The starting design is an antibody Fv modelled against the serine-protein kinase RsbW, on a largely helical surface.

RsbW: MACETIKMEITTNPDYVSIIRLTASGIANKMGFPIDDIEDIKVAVSEACTNAIKHSKDDMFNIVFNILDNAINIEIQDNGKGYDVSSISTPDLENPKESGLGLFIIKTLMDDVDIESEHNQGTKIKMTKYLGVDI

Starting design: VH: EVQLVQSGAEVKKPGSSVKVSCKASGGTDEYIITSWVRQAPGQGLEWMGAIIVSLGRPNYAQKFQGRVTITADESTSTAYMELSSLRSEDTAVYYCARLSDEYSELAYWGQGTLVTVSS VL: NFMLTQPHSVSESPGKTVTISCTRSSGSILSNAVQWYQQRPGSAPTTVIYEYTKRPSGVPDRFSGSIDSSSNSASLTISGLKTEDEADYYCQSDDYNKPSIIFGGGTKLTVL

A model of the two together, with the target as the first chain:
């Protein structure tokens, strides 16, 4: 089912978001997504990257494109501290919950969105757009 | 700084439609997300849906899917909510609210628009 | 989607402390930030707490927010109650899986 994977490790410099967006566009076009879906993917990827750069404490963040038979799955991993979801009586808010306009935009444009955050492992945003979603 | 001004109160008959406007002033965000929230008399807040104004992409709460249409005119910074097939249970104050650009908060609220549905 | 459950009403005397709970039905309370709004009669809601514990500018420090992971809840605490605090209070979160803003049912605070 998962056929191919493309991995990128990028510096946390906003100037490189355009390169990532072009890569996403090229992959989605090769997969046969219609133009409107390609634009949705590009906007969502840009917002996820901007969020990763904003919250990263490292010089680098990671992007994985999983090319599936009927979907593109994109994972964006910042290398920040994350947050501990197991138990907190007085939370440390250095790396708070995923929030803001970018996340709402991603959830609106993509078919599935999942967010994982672990203490000292950063935050991963996983987004999926299905190819050939009916109607 | 950011102000949301809504259209005035309306009285409607069952089975008709209402369209409420929400004009924003102030703010410089690249994306403006306008939510619609209603409150029936003596009841709690109920999210109806939202729109990403610059993209023209709405989202609707499942309860209102099929009856609500949310649109925007970016050139006038105005969002619209239209609710069709009105019933007496739709009597409520309808608020627009704008999502904060830094966190998941409805930071700015309009004054509310009372819609009364009566025969 | 999940639900946020609040007590229907709470009451307390001026000068005392009240705590209003907001319990999430499924998934972790930590997965999605919790906001708290105050709504006085005839007015739009206003934010008193955002991102679990933070106060907007102009909100008195007697308003505080907290989390209890063991009960899967967030709480609003108001100390030094004043008669002007009499209002409805709502918690709010969102659902990452679908764009959906979720409000608690609301709590009517009476200051006797």
């Amino acid at each position: 089912m998962a056929c191919e994977t493309i991995k990128m490790e990028i510096t946390t410099n906003p100037d490189y978001v355009s390169i990532i967006r072009l890569t996403a566009s090229g992959i989605a076009n090769k997969m046969g997504f219609p133009i409107d879906d390609i634009e949705d993917i590009k906007v969502a990827v840009s917002e996820a990257c901007t969020n990763a750069i904003k919250h990263s404490k490292d010089d680098m963040f990671n992007i994985v494109f999983n090319i599936l038979d009927n979907a593109i799955n994109i994972e964006i991993q910042d290398n920040g501290k994350g947050y501990d979801v197991s138990s907190i009586s007085t939370p440390d808010l250095e790396n708070p919950k995923e929030s803001g306009l970018g996340l709402f935009i991603i959830k609106t444009l993509m078919d599935d969105v999942d967010i994982e955050s672990e203490h000292n492992q950063g935050t991963k945003i996983k987004m999926t757009k299905y190819l050939g979603v009916d109607i | 700084e950011v102000q949301l001004v809504q259209s005035g109160a309306e009285v409607k008959k069952p089975g008709s439609s209402v369209k409420v406007s929400c004009k924003a002033s102030g703010g410089t965000d690249e994306y403006i997300i306008t939510s619609w929230v209603r409150q029936a008399p003596g009841q709690g807040l109920e999210w109806m849906g939202a729109i990403i104004v610059s993209l023209g992409r709405p989202n609707y709460a499942q309860k209102f899917q099929g009856r609500v249409t949310i649109t925007a005119d970016e050139s006038t910074s105005t969002a619209y909510m239209e609710l069709s097939s009105l019933r007496s249970e739709d009597t409520a104050v309808y608020y627009c609210a704008r999502l904060s650009d830094e966190y998941s908060e409805l930071a700015y609220w309009g004054q509310g628009t009372l819609v009364t549905v009566s025969s | 989607n999940f639900m946020l459950t609040q007590p229907h009403s709470v009451s307390e005397s001026p000068g005392k402390t009240v705590t209003i709970s907001c319990t999430r039905s499924s998934g972790s309370i930590l997965s999605n930030a919790v906001q708290w709004y105050q709504q006085r009669p005839g007015s739009a809601p206003t934010t008193v707490i955002y991102e679990y514990t933070k106060r907007p500018s102009g909100v008195p420090d007697r308003f505080s927010g907290s989390i209890d992971s063991s009960s899967n809840s967030a709480s609003l605490t108001i100390s030094g109650l004043k008669t002007e605090d009499e209002a409805d209070y709502y918690c709010q979160s969102d659902d990452y899986n679908k764009p959906s803003i979720i409000f608690g049912g609301g709590t009517k605070l009476t200051v006797l």

Numbering is sequential along each chain, and binder residues are marked VH or VL. VH Tyr31, Ile33, Ile52 and Leu55 cover a hydrophobic patch formed by target Leu101, Phe104, Ile105 and Leu109. Salt bridges join VH Arg57 to target Asp40 and VL Asp94 to target Lys107. All structures, and the effect of every replacement, are computed rather than measured.

One would expect the VH I52S + E102Y design to bind far more weakly than the start, which remains the working design. VH Ile52 in CDR-H2 rests against target Phe104, Ile105 and Thr108, while VH Glu102 in CDR-H3 only grazes the target. A small, polar serine plausibly sacrifices that packing, but the variant cannot be placed reliably, and neither replacement can be blamed alone.

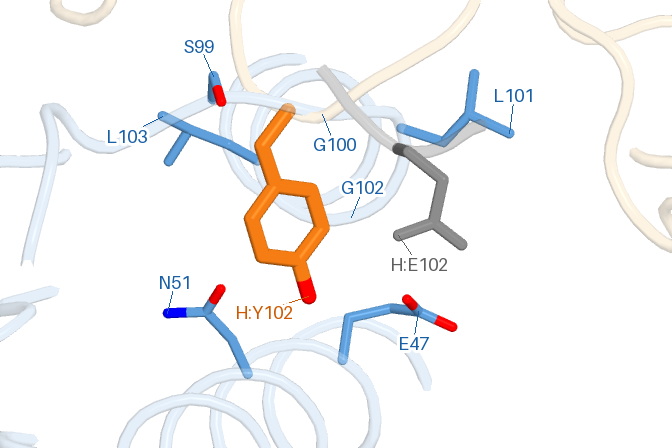
VH E102Y is laid onto the earlier pose, with the old side chain gray, the new one orange and target residues, including Glu47, Asn51 and Leu101, blue. Throughout, dashed lines are the polar contacts of just the one model drawn; some don't hold up in repeat predictions, and the text doesn't count them.

VH R57F is flagged for a large predicted loss of affinity and is dropped. This CDR-H2 arginine pairs with target Asp40 and lies against target Leu109. Phenylalanine cannot form the salt bridge, a likely cause of the loss, although no dependable pose is available to show it.

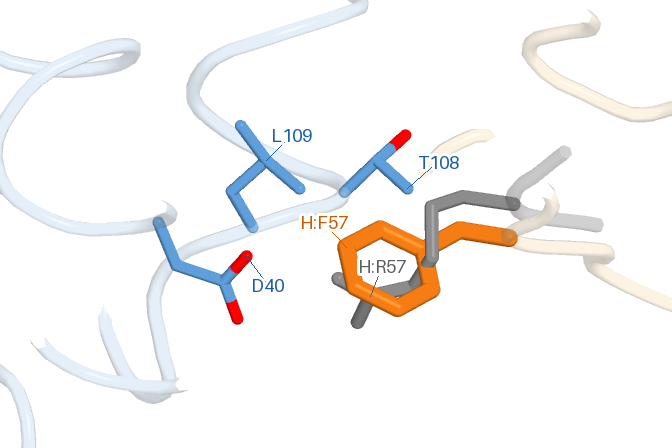
VH R57F is shown with target Asp40, Thr108 and Leu109.

VL Y96P gives a predicted affinity gain and enters the working design. The CDR-L3 tyrosine packs against target Leu103 and Ile115, whereas proline only brushes target Lys107 and Ile115. However, neighbouring VL Asn97 gains a hydrogen bond to the backbone of target Val113. Proline's restricted backbone may favor a loop shape that is worth more than the aromatic contact.

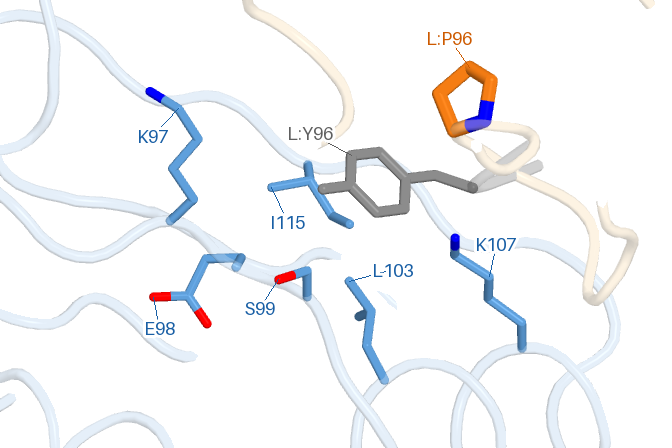
VL Y96P is shown with target Leu103, Lys107 and Ile115.

Under VL L30G, modelled affinity hardly moves, and leucine stays. Removing this CDR-L1 side chain reduces packing against target Val85 to a glancing contact, and VH Leu99 loses its packing with target Leu101. Neither contact appears essential here.

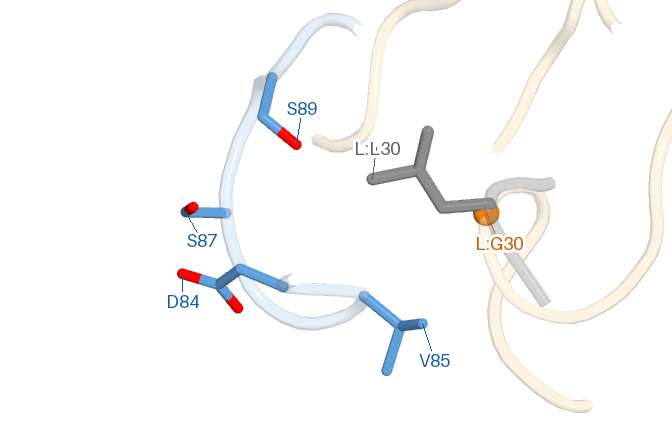
VL L30G is shown with target Asp84, Val85 and Ser87.

For VL L30F, predicted binding shifts in neither direction, and the working design is unchanged. The larger ring reaches target Ile88 as well as Val85. With glycine and phenylalanine both tolerated, side-chain size seems to matter little beside this target loop.

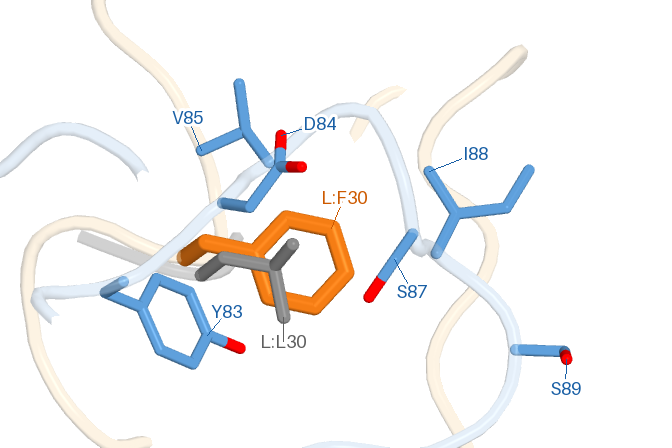
VL L30F is shown with target Tyr83, Val85 and Ile88.

One would expect VH R57K to bind about as tightly as the working design, which keeps its arginine. Lysine preserves both the salt bridge to target Asp40 and the contact with target Leu109. Set beside the phenylalanine result, this suggests that the position needs a positive charge on a long side chain.

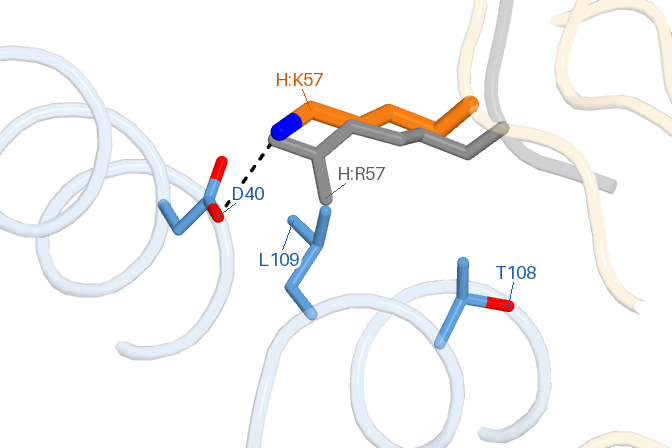
VH R57K is shown with target Asp40, Thr108 and Leu109.

VH I52L registers as a predicted affinity gain and is carried forward. Leucine keeps the contact with target Ile105 and exchanges target Thr108 for Leu109. VH Tyr31 now meets target Val43, VH Ile33 meets target Ile105, and VH Arg57 hydrogen-bonds to the backbone of target Asp36. In return, VH Ala50 leaves target Phe104, and VH Asn59 loses its hydrogen bond to target Thr108. Moving the side-chain branch outward may seat VH better on the hydrophobic patch.

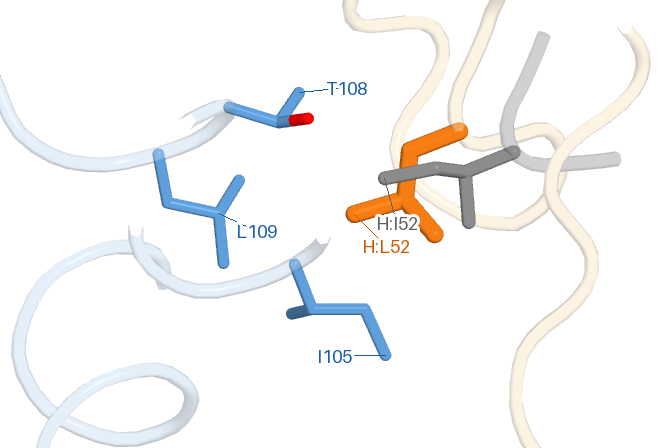
VH I52L is shown with target Ile105, Thr108 and Leu109.

VL E51Q yields roughly equal predicted affinity and is not retained. The CDR-L2 glutamate skims target Pro96 and Glu98, and glutamine makes no consistent contact. The charge at this peripheral position seems unimportant.

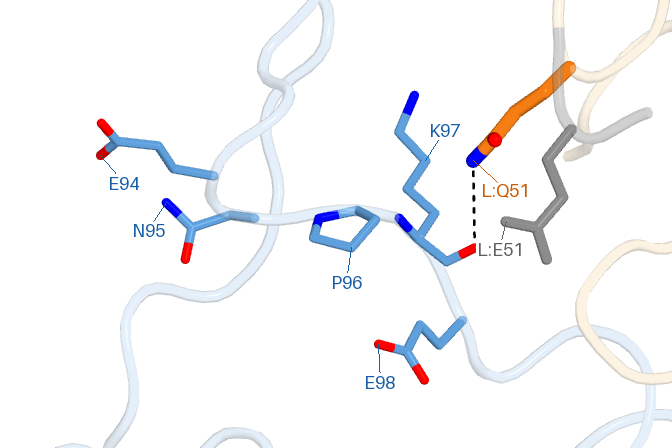
VL E51Q is shown with target Pro96, Lys97 and Glu98.

Under VH Y103Q, computed affinity stays about level, so tyrosine remains. Both side chains at this CDR-H3 position make only light contact around target Gly100 and Leu101, suggesting that the aromatic ring contributes little.

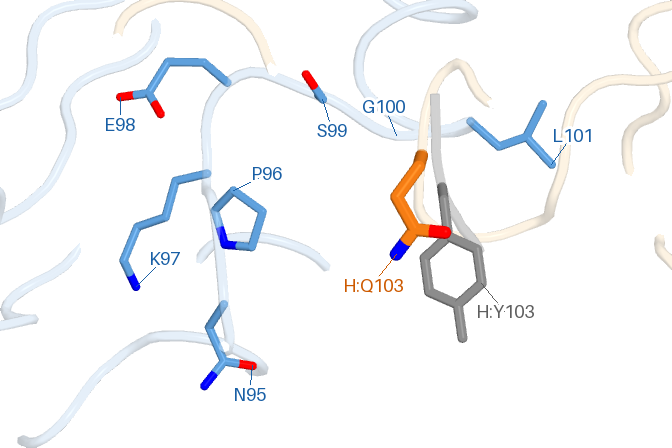
VH Y103Q is shown with the target stretch from Asn95 to Leu101.

For VH D101I, the predicted direction of binding is steeply downward, and the replacement is rejected. Isoleucine packs against target Leu101, which the CDR-H3 aspartate scarcely reaches. Elsewhere, though, VH Ile33 loses target Ile105 and VL Ile101 loses target Phe104. The added local contact may come at the cost of how both chains fit the hydrophobic patch.

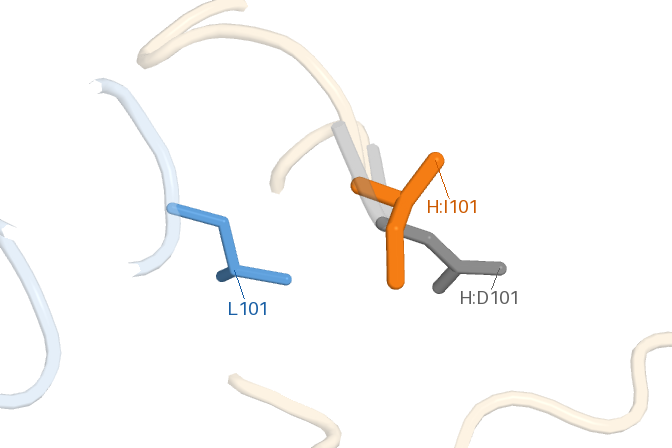
VH D101I is shown with target Leu101.

One would expect VL P96N to bind more weakly than the working design, so proline is kept. Like proline, asparagine lightly touches target Lys107 and Ile115, and it also skims target Val113 and Asp114. VL Tyr52 gains packing against target Pro96. These contacts do not explain the decline, but proline's advantage over both tyrosine and asparagine fits a role in shaping CDR-L3.

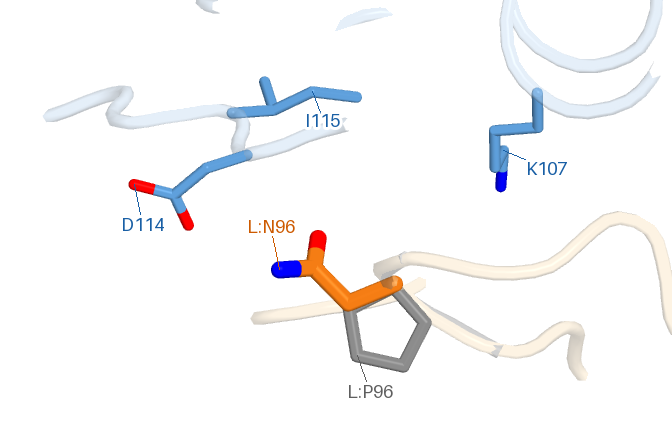
VL P96N is shown with target Lys107, Asp114 and Ile115.

VL S28I + E51W registers as about neutral for predicted affinity, and neither replacement is kept. VL position 28 in CDR-L1 has no lasting target contact as serine or isoleucine. Tryptophan turns the glutamate's faint contacts into packing against target Pro96 and a hydrogen bond to the backbone of target Leu93. Extra contact with this loop apparently brings little.

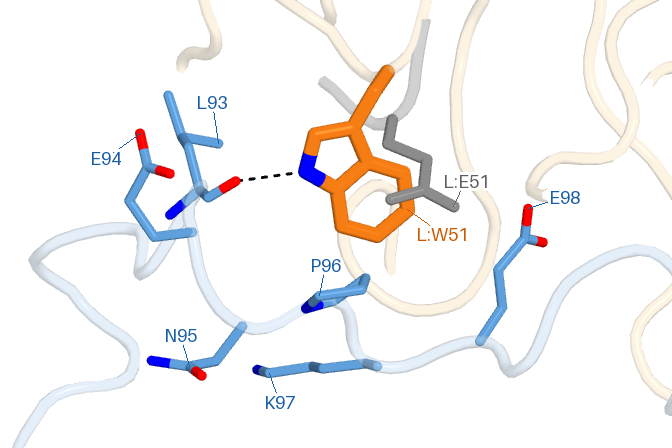
VL E51W is shown with target Leu93, Pro96 and Glu98.

VL K54L + P99I gives a large predicted affinity loss and is discarded. In the working design, VL Lys54 in CDR-L2 lies against target Pro96, and VL Pro99 in CDR-L3 nestles against target Phe104, Lys107 and Thr108. Disturbing this central proline is a plausible cause, but the variant has no trustworthy pose and the replacements are not tested separately.

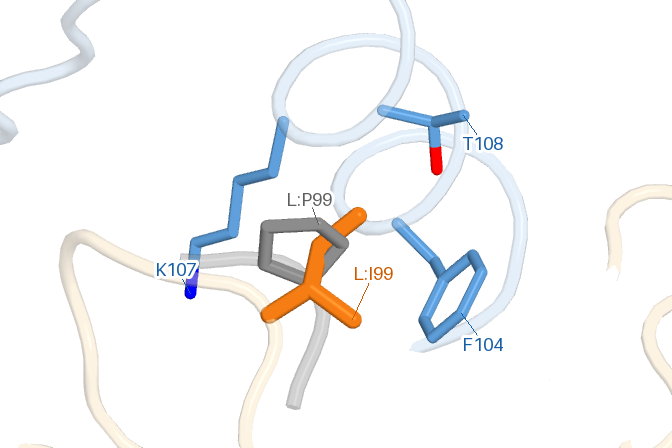
VL P99I is shown with target Phe104, Lys107 and Thr108.

Under VH S104V, modelled affinity moves upward, and valine joins the working design. The CDR-H3 serine hydrogen-bonds to the backbone of target Gly100, whereas valine packs against target Gly100 and Phe104. VH Glu102 gains a backbone-to-backbone hydrogen bond with target Leu101, although VH Ile33 and Leu52 lose their packing with target Ile105. A compact nonpolar side chain seems to suit the neighbouring target ring better than a hydroxyl does.

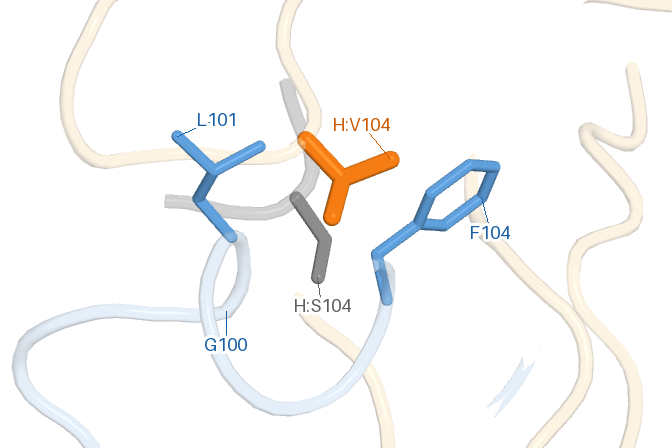
VH S104V is shown with target Gly100, Leu101 and Phe104.

For VH S54Q + VL S100I, the predicted direction of binding is upward, and both replacements are adopted. Neither serine nor glutamine at VH position 54 in CDR-H2 holds a steady target contact. VL position 100 in CDR-L3 only grazes target Phe104 before and after. The contacts leave the gain unexplained, and it cannot be assigned to either replacement.

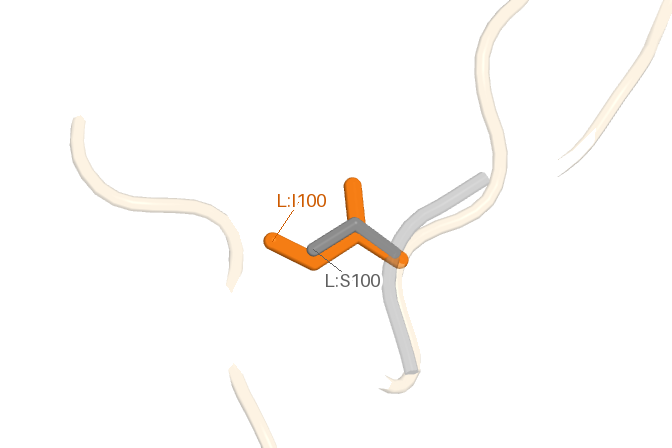
VL S100I is shown with no target residue close enough to draw.

One would expect VH E102M to bind about as tightly as the working design, and glutamate is retained. Both residues make the same backbone-to-backbone hydrogen bond with target Leu101, which probably explains why this side-chain exchange is tolerated.

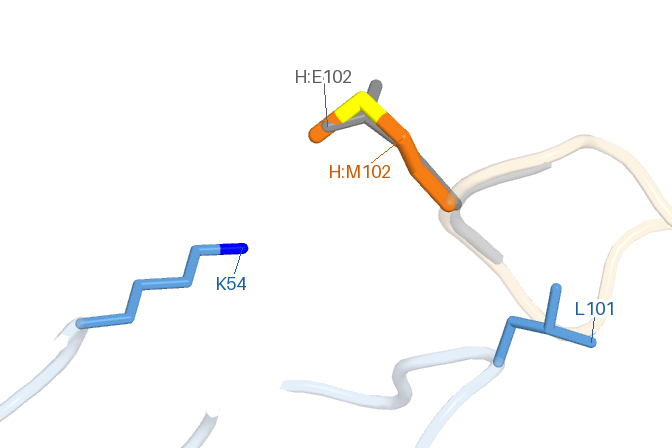
VH E102M is shown with target Lys54 and Leu101.

The highest-ranked design in the series carries VH I52L + S54Q + S104V and VL Y96P + S100I. It is predicted to bind far more tightly than the start, with a confidently modelled interface.

Final design: VH: EVQLVQSGAEVKKPGSSVKVSCKASGGTDEYIITSWVRQAPGQGLEWMGAILVQLGRPNYAQKFQGRVTITADESTSTAYMELSSLRSEDTAVYYCARLSDEYVELAYWGQGTLVTVSS VL: NFMLTQPHSVSESPGKTVTISCTRSSGSILSNAVQWYQQRPGSAPTTVIYEYTKRPSGVPDRFSGSIDSSSNSASLTISGLKTEDEADYYCQSDDPNKPIIIFGGGTKLTVL

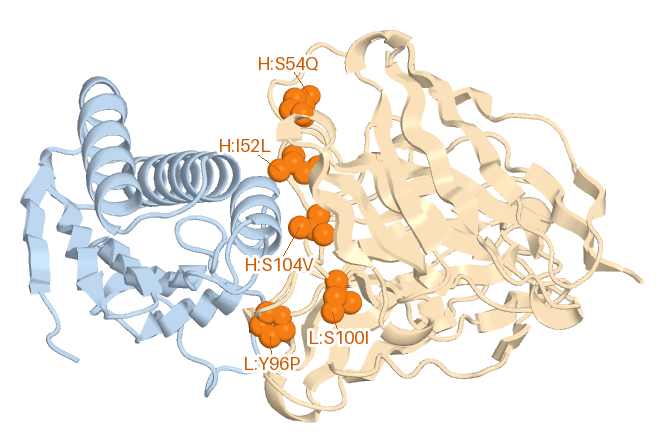
The whole final complex is shown with the target pale blue, the binder pale orange and side chains that differ from the start as orange spheres.

The predictions favor a binder that covers target Leu101, Phe104, Ile105 and Leu109 with well-fitted hydrophobic side chains. VH Tyr31, Ile33, Leu52, Leu55, Leu99 and Val104 supply that cover, together with VL Pro99 and Ile101. Leucine is preferred to isoleucine at VH 52, and valine to serine at VH 104. Around this core, the models favor arginine or lysine at VH 57 for target Asp40, and they retain the acidic VL Asp94 opposite target Lys107. Proline is preferred at VL 96, beside the hydrogen bond from VL Asn97 to target Val113. VH Gln54 and VL Ile100 are supported only as a pair.

The predictions argue against phenylalanine at VH 57, isoleucine in place of VH Asp101, and tyrosine or asparagine at VL 96, as well as the combinations VH I52S + E102Y and VL K54L + P99I. Added contact with the target's outlying loops from VL 30 or VL 51 shows no clear predicted benefit, so fit on the central helical patch and its flanking charge pairs takes priority.